# Residue replacements in a nanobody against ribosomal-protein-alanine N-acetyltransferase

The target is ribosomal-protein-alanine N-acetyltransferase: MLTLNFTEFPVLTTERLMLREHALTDAPALFKMRINEDVMRYIHRERPKTIGDIETFITAFNEGFKQGQHLAWVIALKENPDIMIGSIGYWRTNFENHRAEIGYMLHPAYWRQGIVSEALKATIDFGFKEMKLHSIQANVSPVNNASKEILLKHGFVKEAYFKEDHYFNGEFLDSEVFGLLTPNH

The starting nanobody, numbered sequentially like the target, is: EVQLVESGGGVVQPGGSLRLSCAASGFTFSKYVMYWYRQAAGIERELIASIDSDGSTYYVDSVKGRFTISRDNSENTMYLQMNSLRAEDTGLYYCAKFRNLKDLGPFFGPANALVWGQGTLVTVSS

The two are predicted to dock like this:
């Protein structure tokens, strides 16, 4: 069984990005993204009612990181590292099987600039090299073609199609599962 | 069965103090972030304070400097010391925790993933 055992939050940098821990000062920006219907179109979760709901989540999520449950980053530009523009990370983990599910979101103003791909490359490398994952999973809506194209570009392969396996807002929804195996031995 | 039981509410004059308690059972108390929320008539429950497993605290601006959250892991109890009470502090005070930390899910869990106590009433009136 793998364990996450980081004594400090593993900040990552790329050409343009800083990937950092969630902070309570991110709550207004995160709230705005979580109520934005273009951002949330394929994210089938209840919307927060208040910024306090986001603050509550950030405190619990950071506690979960300290306990080795998950690991996720705020996406920020290096030039404006205090301004959250998205998130990416390993939100669901199966460490008995050396596997985790990756997910991401990005503010619409930053779409189509290669930012998700840049963040994904860094977090995949970290997942295999530092978290010692054997495989990474991504669950996507079948109609989310933009996300699927990004996953395929990064070497993910479609492994399953599940009919009506998710219930949300009175609807049964399909999902597709993409997987990526470690290149390491 | 998870249980959260609040106590210590009552009627107090403006400027007064109260200490609330939340007795917890049915889970490993020391491993969870614990929250105080309040609900005034006609509005949504609002977060007021939290305390994590290592004792780190967070307060919303409206109570910062007046309220102190604390925990005693040996007694499975969280506290809220409320000083300099104001009329706008009137409401039903709830303690809460997430059902579990693993089910927070991608992009945050909903508010209804919290487990709530029954609440204790605080009335600040002149």
């Amino acid at each position: 069984m793998l364990t996450l055992n980081f004594t400090e939050f593993p900040v990552l940098t790329t050409e343009r990005l800083m990937l950092r821990e969630h902070a309570l000062t991110d709550a207004p920006a995160l709230f705005k993204m979580r109520i934005n219907e273009d951002v949330m179109r394929y994210i089938h979760r209840e919307r927060p009612k208040t910024i306090g709901d986001i603050e509550t989540f950030i405190t619990a999520f950071n506690e979960g990181f300290k306990q080795g449950q998950h690991l996720a980053w705020v996406i920020a530009l290096k030039e404006n590292p205090d301004i959250m523009i998205g998130s990416i990370g390993y939100w669901r983990t199966n460490f008995e099987n050396h596997r985790a599910e990756i997910g991401y979101m990005l503010h619409p103003a930053y779409w189509r600039q290669g930012i998700v791909s840049e963040a994904l490359k860094a977090t995949i490398d970290f997942g295999f090299k530092e978290m010692k994952l054997h495989s990474i999973q991504a669950n996507v809506s079948p109609v989310n073609n933009a996300s699927k194209e990004i996953l395929l570009k990064h070497g993910f392969v479609k492994e399953a199609y599940f009919k009506e396996d998710h219930y949300f807002n009175g609807e049964f929804l399909d999902s597709e599962v993409f997987g990526l195996l470690t290149p390491n031995h | 069965e998870v249980q959260l039981v609040e106590s210590g509410g009552g009627v107090v004059q403006p400027g007064g103090s109260l200490r609330l308690s939340c007795a917890a059972s049915g889970f490993t108390f020391s491993k969870y972030v614990m929250y105080w929320y309040r609900q005034a008539a006609g509005i949504e429950r609002e977060l007021i304070a939290s305390i994590d497993s290592d004792g780190s605290t967070y307060y919303v601006d409206s109570v910062k400097g007046r309220f102190t959250i604390s925990r005693d892991n040996s007694e499975n109890t969280m506290y809220l010391q409320m000083n300099s009470l104001r009329a706008e502090d009137t409401g039903l005070y709830y303690c809460a925790k997430f059902r579990n930390l693993k089910d927070l899910g991608p992009f945050f869990g909903p508010a209804n993933a919290l487990v709530w106590g029954q609440g204790t009433l605080v009335t600040v009136s002149s």

Nothing here rests on measurement; every structure and outcome is a computed prediction.

## Pro106 to Leu and Phe108 to Thr

With the starting nanobody as the template, replacing Pro106 with Leu and Phe108 with Thr gives a design that ranks far worse. In the template, these CDR3 residues make nonpolar contacts, Pro106 with target Trp91 and Phe108 with target Leu30 and Phe57. The design has no reliable pose. A small, polar threonine may be a poor substitute for the aromatic ring.

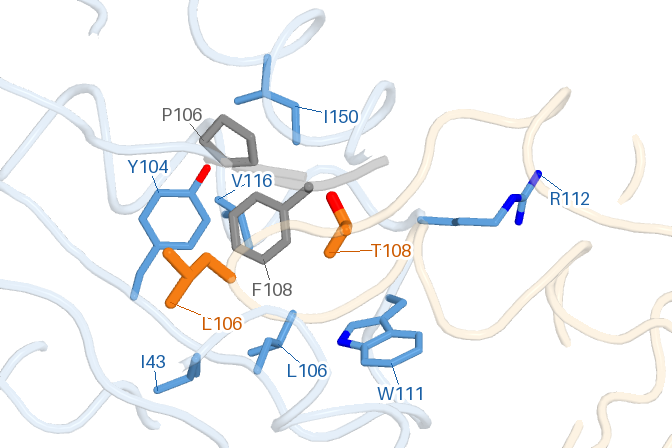
Phe108 to Thr and Pro106 to Leu near target Ile43, Tyr104 and Trp111, with the template overlaid on the new pose (old side chains gray, new ones orange, target residues blue). The close-ups each come from a single predicted structure, whose polar contacts are dashed; the description keeps to bonds found in a majority of the models.

## Phe98 to Asn and Lys102 to Tyr

Phe98 to Asn with Lys102 to Tyr, both in CDR3, is expected to reduce affinity sharply. Phe98 covers Thr56, Phe57 and Ala60 on a target helix, whereas Lys102 only grazes target Gln69 and Thr93. Loss of that hydrophobic cover is the likelier cause, although the new contacts cannot be established.

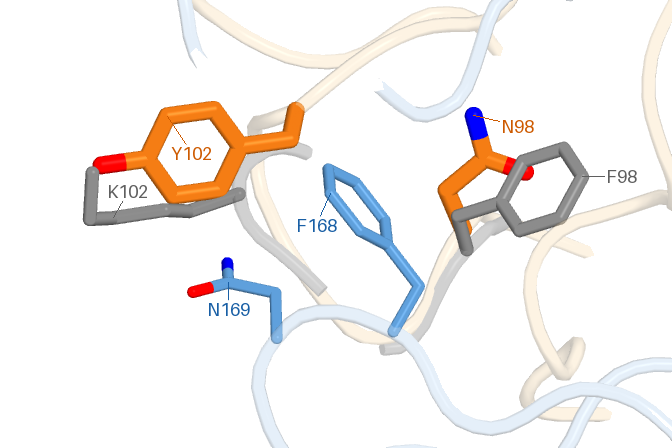
Lys102 to Tyr and Phe98 to Asn, with target Phe168 and Asn169 and the template overlaid on the new pose.

## Ser53 to Tyr and Leu114 to Asn

The design carrying Ser53 to Tyr and Leu114 to Asn ranks much worse. In CDR2, Ser53 hydrogen-bonds to target Glu63 through both backbone and side chain, while Leu114 in CDR3 rests against target Thr56. No dependable complex emerges. Tyrosine may be too large for the serine's site, and asparagine may weaken the nonpolar contact.

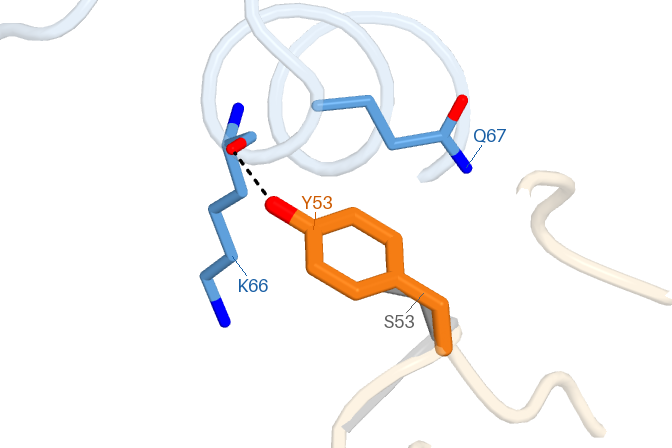
Ser53 to Tyr beside target Lys66 and Gln67, with the template superimposed.

## Phe98 to Arg and Leu104 to Ile

A large loss of affinity is expected from Phe98 to Arg with Leu104 to Ile. The original CDR3 residues share a hydrophobic patch at target Phe57 and Ala60, and Leu104 also reaches target Phe61. The new pose is uncertain, but a charge would plausibly suit this patch poorly, and isoleucine's different branching could disturb the fit.

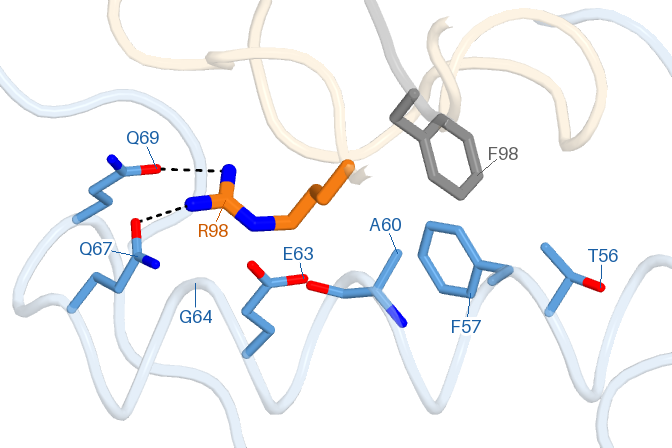
Phe98 to Arg with target Thr56, Phe57, Ala60 and Glu63.

## Tyr35 to Ser and Ala111 to Lys

Combining Tyr35 to Ser with Ala111 to Lys ranks far worse than the template. Tyr35 in CDR1 lies against target Thr56 and hydrogen-bonds to target Thr59 and to the backbone of Thr56 and Ala60. Ala111 in CDR3 has no persistent partner. Serine is probably too short to sustain the tyrosine's network, though no trustworthy pose confirms this.

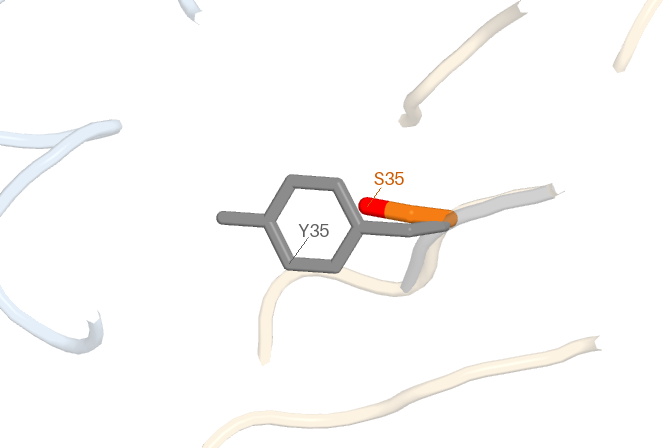
Tyr35 to Ser, with the template overlaid on the new pose and no target residue near enough to draw.

## Leu101 to Asn and Phe108 to Pro

Leu101 to Asn and Phe108 to Pro are together expected to reduce affinity greatly. In the template's CDR3, Leu101 contacts target Ala60 and Gly64, and Phe108 contacts target Leu30 and Phe57. The design cannot be placed with confidence. Both replacements remove hydrophobic surface, and proline may also restrict the shape of the loop.

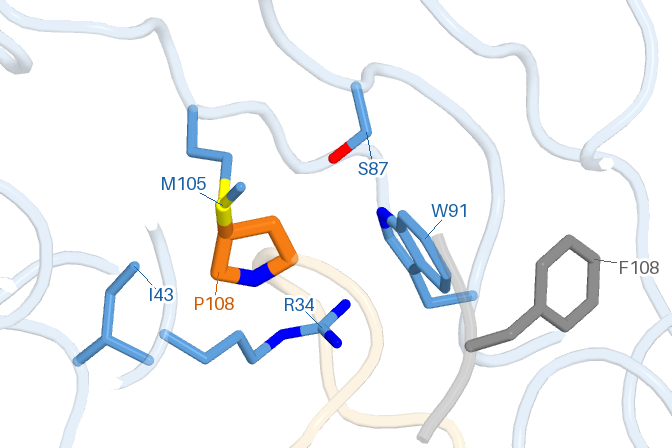
Phe108 to Pro near target Arg34, Ile43, Trp91 and Met105, with the template superimposed.

## Lys31 to Asn and Ser53 to Arg

With Lys31 to Asn and Ser53 to Arg, the nanobody ranks much worse. Lys31 in CDR1 bonds to target Gln67 through its backbone, which asparagine could in principle also do. Arginine removes the Ser53 hydroxyl that bonds to target Glu63 and may bring bulk and positive charge near target Lys66. Without a settled pose, this remains an inference.

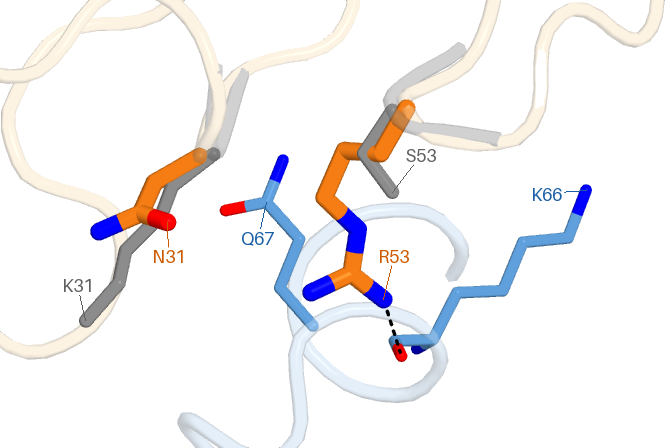
Ser53 to Arg and Lys31 to Asn with target Lys66 and Gln67, the template overlaid.

## Tyr35 to Phe, Leu104 to Tyr and Pro110 to Val

Affinity is expected to fall steeply with Tyr35 to Phe, Leu104 to Tyr and Pro110 to Val. Phenylalanine lacks the hydroxyl through which Tyr35 bonds to the target helix. Tyrosine may crowd the site of Leu104 among target Phe57, Ala60 and Phe61, while Pro110 in CDR3 only brushes target Glu46. The pose is unresolved, and the effects cannot be separated.

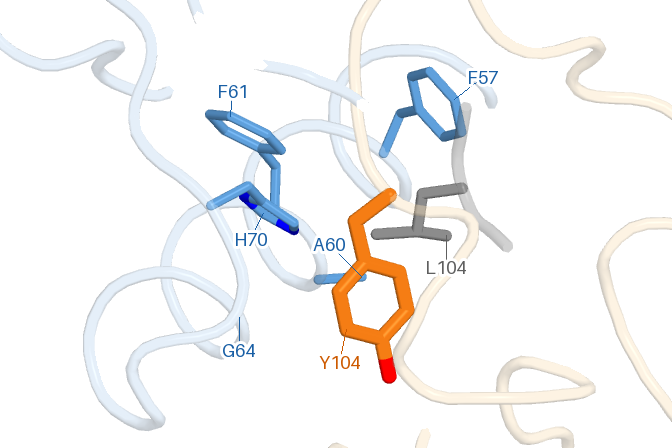
Leu104 to Tyr among target Phe57, Ala60, Phe61 and His70.

## Val33 to Asp and Tyr58 to Phe

Val33 to Asp paired with Tyr58 to Phe ranks far worse. Val33 in CDR1 sits against target Thr59 and Glu63, so aspartate could meet charge repulsion. Tyr58 in CDR2 contacts target Leu24 and hydrogen-bonds to target Glu55, a bond the phenylalanine ring cannot make. Either change might account for the lack of a reliable pose.

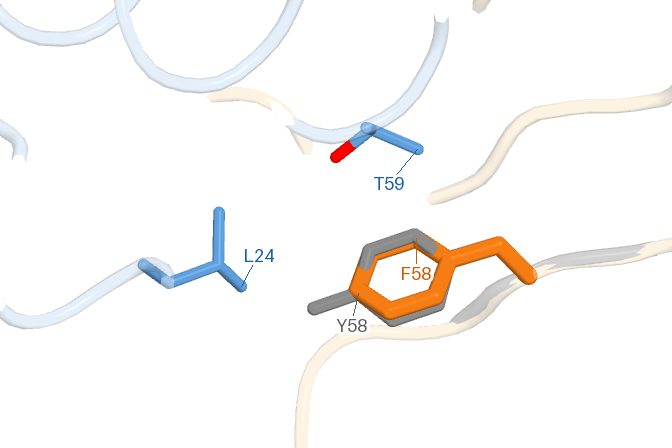
Tyr58 to Phe near target Leu24 and Thr59, with the template superimposed.

## Ser53 to Asp and Pro110 to Ala

The replacements Ser53 to Asp and Pro110 to Ala are expected to reduce affinity. Asp53 gains a salt bridge to target Lys66, but loses the serine's hydrogen bonds to target Glu63 and puts a negative charge beside it. Ala110, like proline, only skims target Glu46, and nanobody Leu47 gains contact with target Glu55. The cost at Glu63 appears to outweigh these gains, and the starting nanobody remains the template.

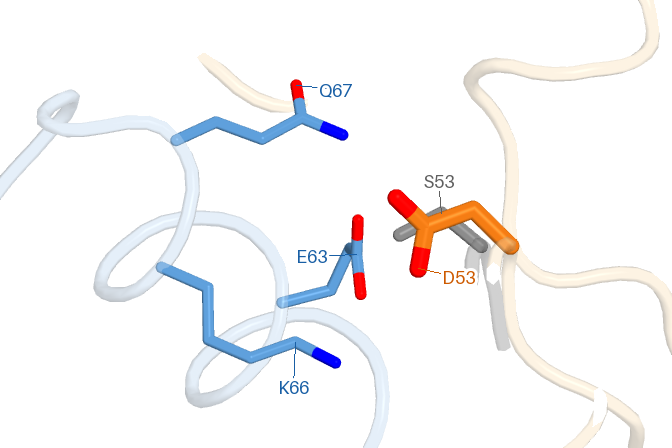
Ser53 to Asp with target Glu63, Lys66 and Gln67.

## Pro106 to Leu and Gly109 to Asn

The design carrying Pro106 to Leu and Gly109 to Asn ranks better and becomes the template. Gly109 has only marginal contact with target Phe57, whereas Asn109 lies against Glu46 in a target loop, bonding to it backbone to backbone and through its side chain. Position 106 exchanges target Trp91 for Arg92.

Neighboring CDR3 contacts also change. Phe108 gains target Met40, Ile43 and Arg45, while Phe107 leaves target Trp91, Gly103 and Tyr104. The new polar anchor and the repacked Phe108 plausibly explain the gain, although neither replacement is tested alone. Since Leu106 is accepted here, Thr108 is the more probable source of the loss in the first design.

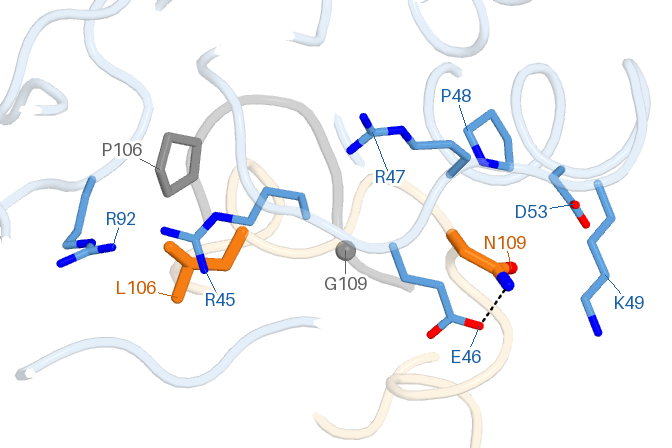
Pro106 to Leu and Gly109 to Asn near target Arg45, Glu46 and Arg92, with the preceding template overlaid.

## Asn109 to His and Pro110 to Arg

Asn109 to His with Pro110 to Arg is expected to reduce affinity severely. His109 bonds to the backbone of target His44 in place of the network at Glu46. Pro110, which in this template rests on target Asp53 and Thr56, gives way to an arginine that scarcely reaches Glu46. The pose shifts, separating nanobody Phe108 from target Met40 and Ile43, and nanobody Leu101 from target Gly64. The Asn–Pro pair thus seems to help position the rest of CDR3.

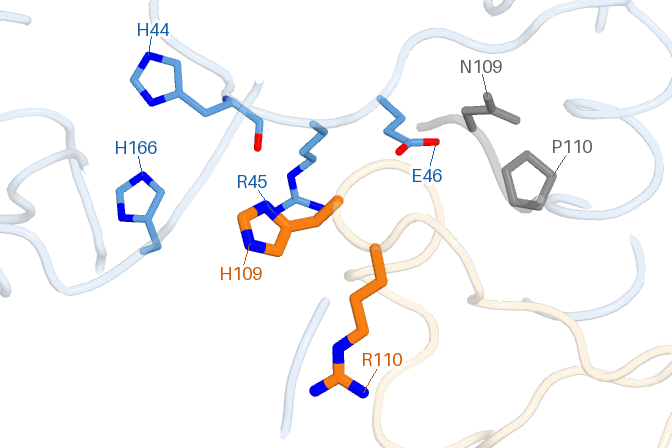
Asn109 to His and Pro110 to Arg near target His44, Arg45 and Glu46, with the template superimposed.

## Asp52 to Thr, Tyr58 to His and Ala111 to Arg

Together, Asp52 to Thr, Tyr58 to His and Ala111 to Arg are expected to enhance affinity, and all three enter the template. In CDR2, Thr52 gives up a salt bridge to target Lys66 but removes a negative charge next to target Glu63, which it only lightly contacts. His58 preserves the tyrosine's contacts with target Leu24 and Glu55, including the hydrogen bond.

Where alanine has no lasting contact, Arg111 reaches target Lys49 and forms a salt bridge with target Asp53. Elsewhere, framework Leu47 picks up target Gly52, and nanobody Ser53 loses its backbone bond to Glu63. A better charge match with the acidic helix is a reasonable explanation, but the individual contributions are unknown.

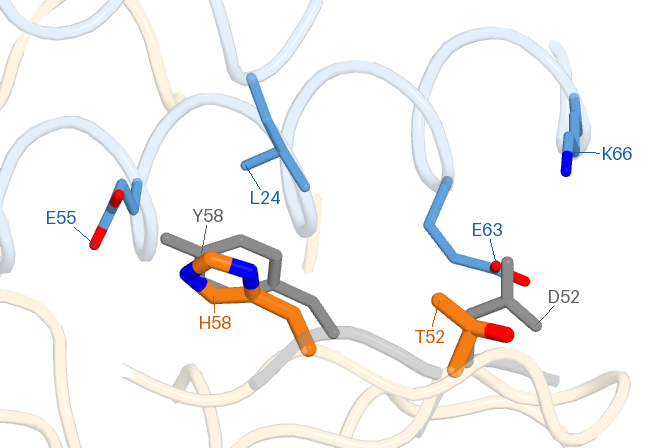
Tyr58 to His and Asp52 to Thr with target Leu24, Glu55, Glu63 and Lys66.

## Lys31 to His, Tyr35 to Thr and Phe108 to Gln

A design with Lys31 to His, Tyr35 to Thr and Phe108 to Gln ranks far worse. The backbone bond from position 31 to target Gln67 need not depend on lysine. Threonine, however, probably cannot reach all the partners of Tyr35, and glutamine removes a ring now lodged among target Arg34, Met40, Ile43, Arg45 and Met105. No credible pose is available to distinguish these effects.

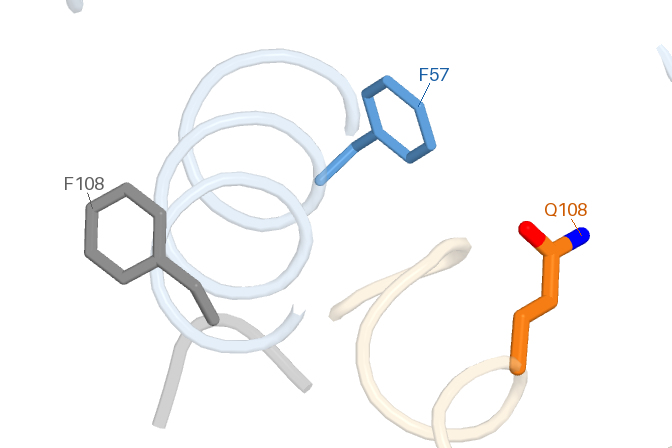
Phe108 to Gln with target Phe57, the template overlaid on the new pose.

## Thr52 to Ile, Leu101 to Ile and Arg111 to Gln

Expected affinity is essentially unchanged by Thr52 to Ile, Leu101 to Ile and Arg111 to Gln, so the template is retained. Ile52 stays at the fringe, near target Thr59 and Glu63. Position 101 moves from target Glu63 and Gly64 to Gln67 and Gln69. Gln111 holds target Asp53 by a hydrogen bond instead of a salt bridge, and nanobody Leu106 loses target Arg45. These positions appear tolerant, though opposing effects could cancel.

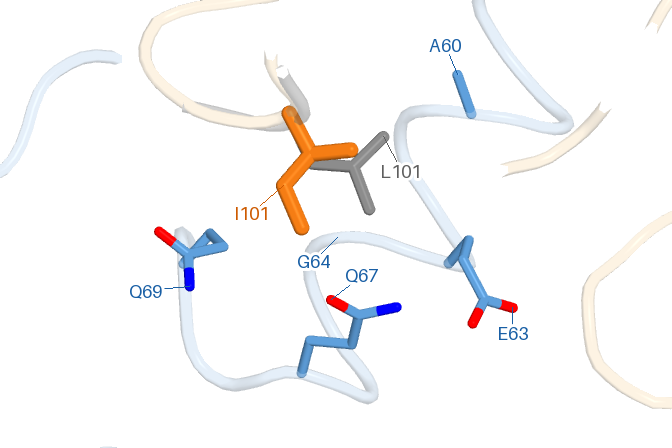
Leu101 to Ile with target Glu63, Gly64, Gln67 and Gln69.

## Lys31 to Tyr and Phe98 to Trp

Lys31 to Tyr combined with Phe98 to Trp ranks much worse. In the template, Phe98 fits against target Thr56 and Ala60, while Lys31 contributes its backbone bond to target Gln67. The larger indole may not fit against the helix, but the placement is unreliable and an effect of Tyr31 cannot be excluded.

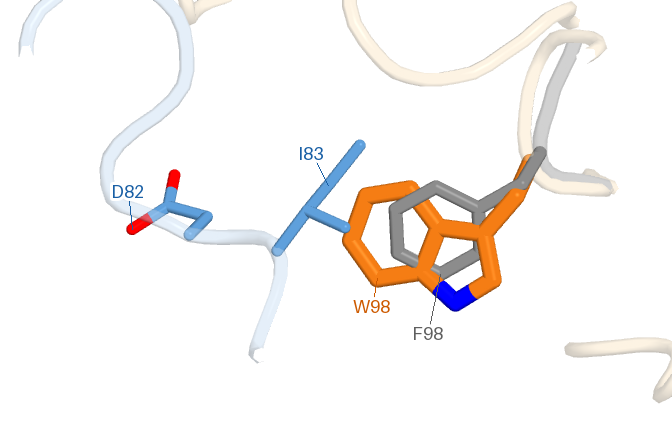
Phe98 to Trp with target Asp82 and Ile83, the template overlaid on the new pose.

## Tyr35 to Glu, Lys102 to Asn and Phe108 to Trp

Tyr35 to Glu, Lys102 to Asn and Phe108 to Trp are expected to reduce affinity greatly. Glu35 still contacts and bonds to target Thr56, but loses the bonds to the helix backbone and Thr59. Asn102 keeps the lysine's bond to the backbone of target Thr93 and adds Gln69 and Arg92. Trp108 leaves the site around target Met40 and Ile43 for Phe57, with a backbone bond to target Arg34.

Nanobody Leu106 and Phe107 also gain backbone bonds to Arg34, but nanobody Asn109 loses its backbone pairing with target Glu46 and its contact with Pro48. The added bonds apparently do not compensate for the disturbed anchors.

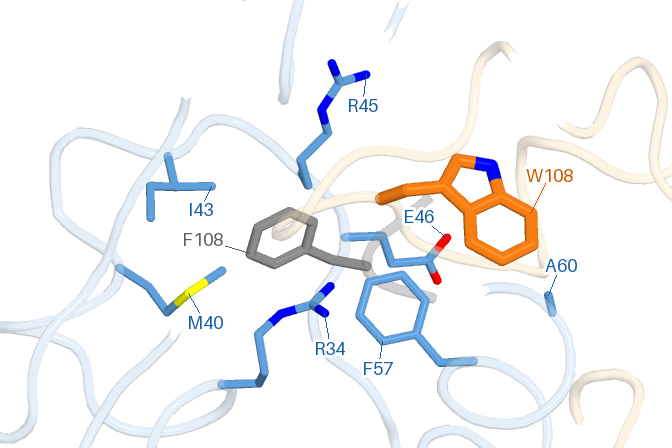
Phe108 to Trp with target Arg34, Met40, Ile43 and Phe57.

## Final design and interface preferences

The best design carries Asp52 to Thr, Tyr58 to His, Pro106 to Leu, Gly109 to Asn and Ala111 to Arg. It ranks far better than the starting nanobody, and its interface is predicted with confidence.

Its sequence is: EVQLVESGGGVVQPGGSLRLSCAASGFTFSKYVMYWYRQAAGIERELIASITSDGSTHYVDSVKGRFTISRDNSENTMYLQMNSLRAEDTGLYYCAKFRNLKDLGLFFNPRNALVWGQGTLVTVSS

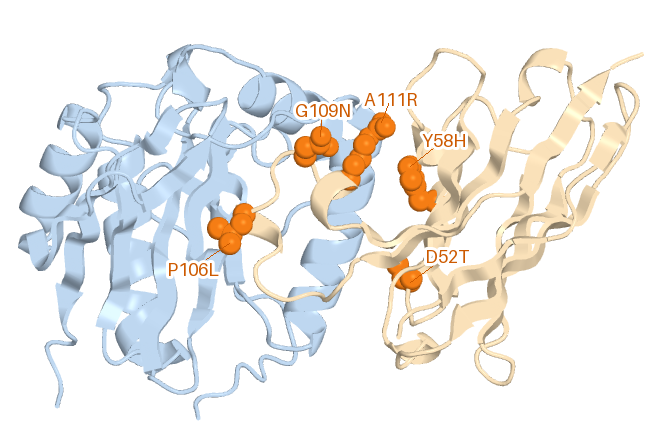
The final complex, with the target pale blue, the nanobody pale orange and side chains that differ from the start as orange spheres.

Along the target helix from Gly52 to Gln67, the predictions favor a nanobody with tyrosine at 35 for hydrogen bonding, surrounded by nonpolar Val33, Phe98 and Leu104. The acidic residues of that helix appear best matched by a neutral residue at 52, a small hydroxyl at 53, a hydrogen-bonding ring at 58, and arginine or possibly glutamine at 111. Beside the helix, the favored CDR3 sets Phe108 against target Met40, Ile43 and Met105 and bonds Asn109 to target Glu46, flanked by its own Leu106 and Pro110.

The predictions disfavor designs that remove the nanobody's Tyr35, place polar or larger residues at 98 or 108, add bulk at 53, bring acidic side chains near target Glu63, or replace the Asn109–Pro110 pair. Because every design combines replacements, these preferences for individual positions remain inferences.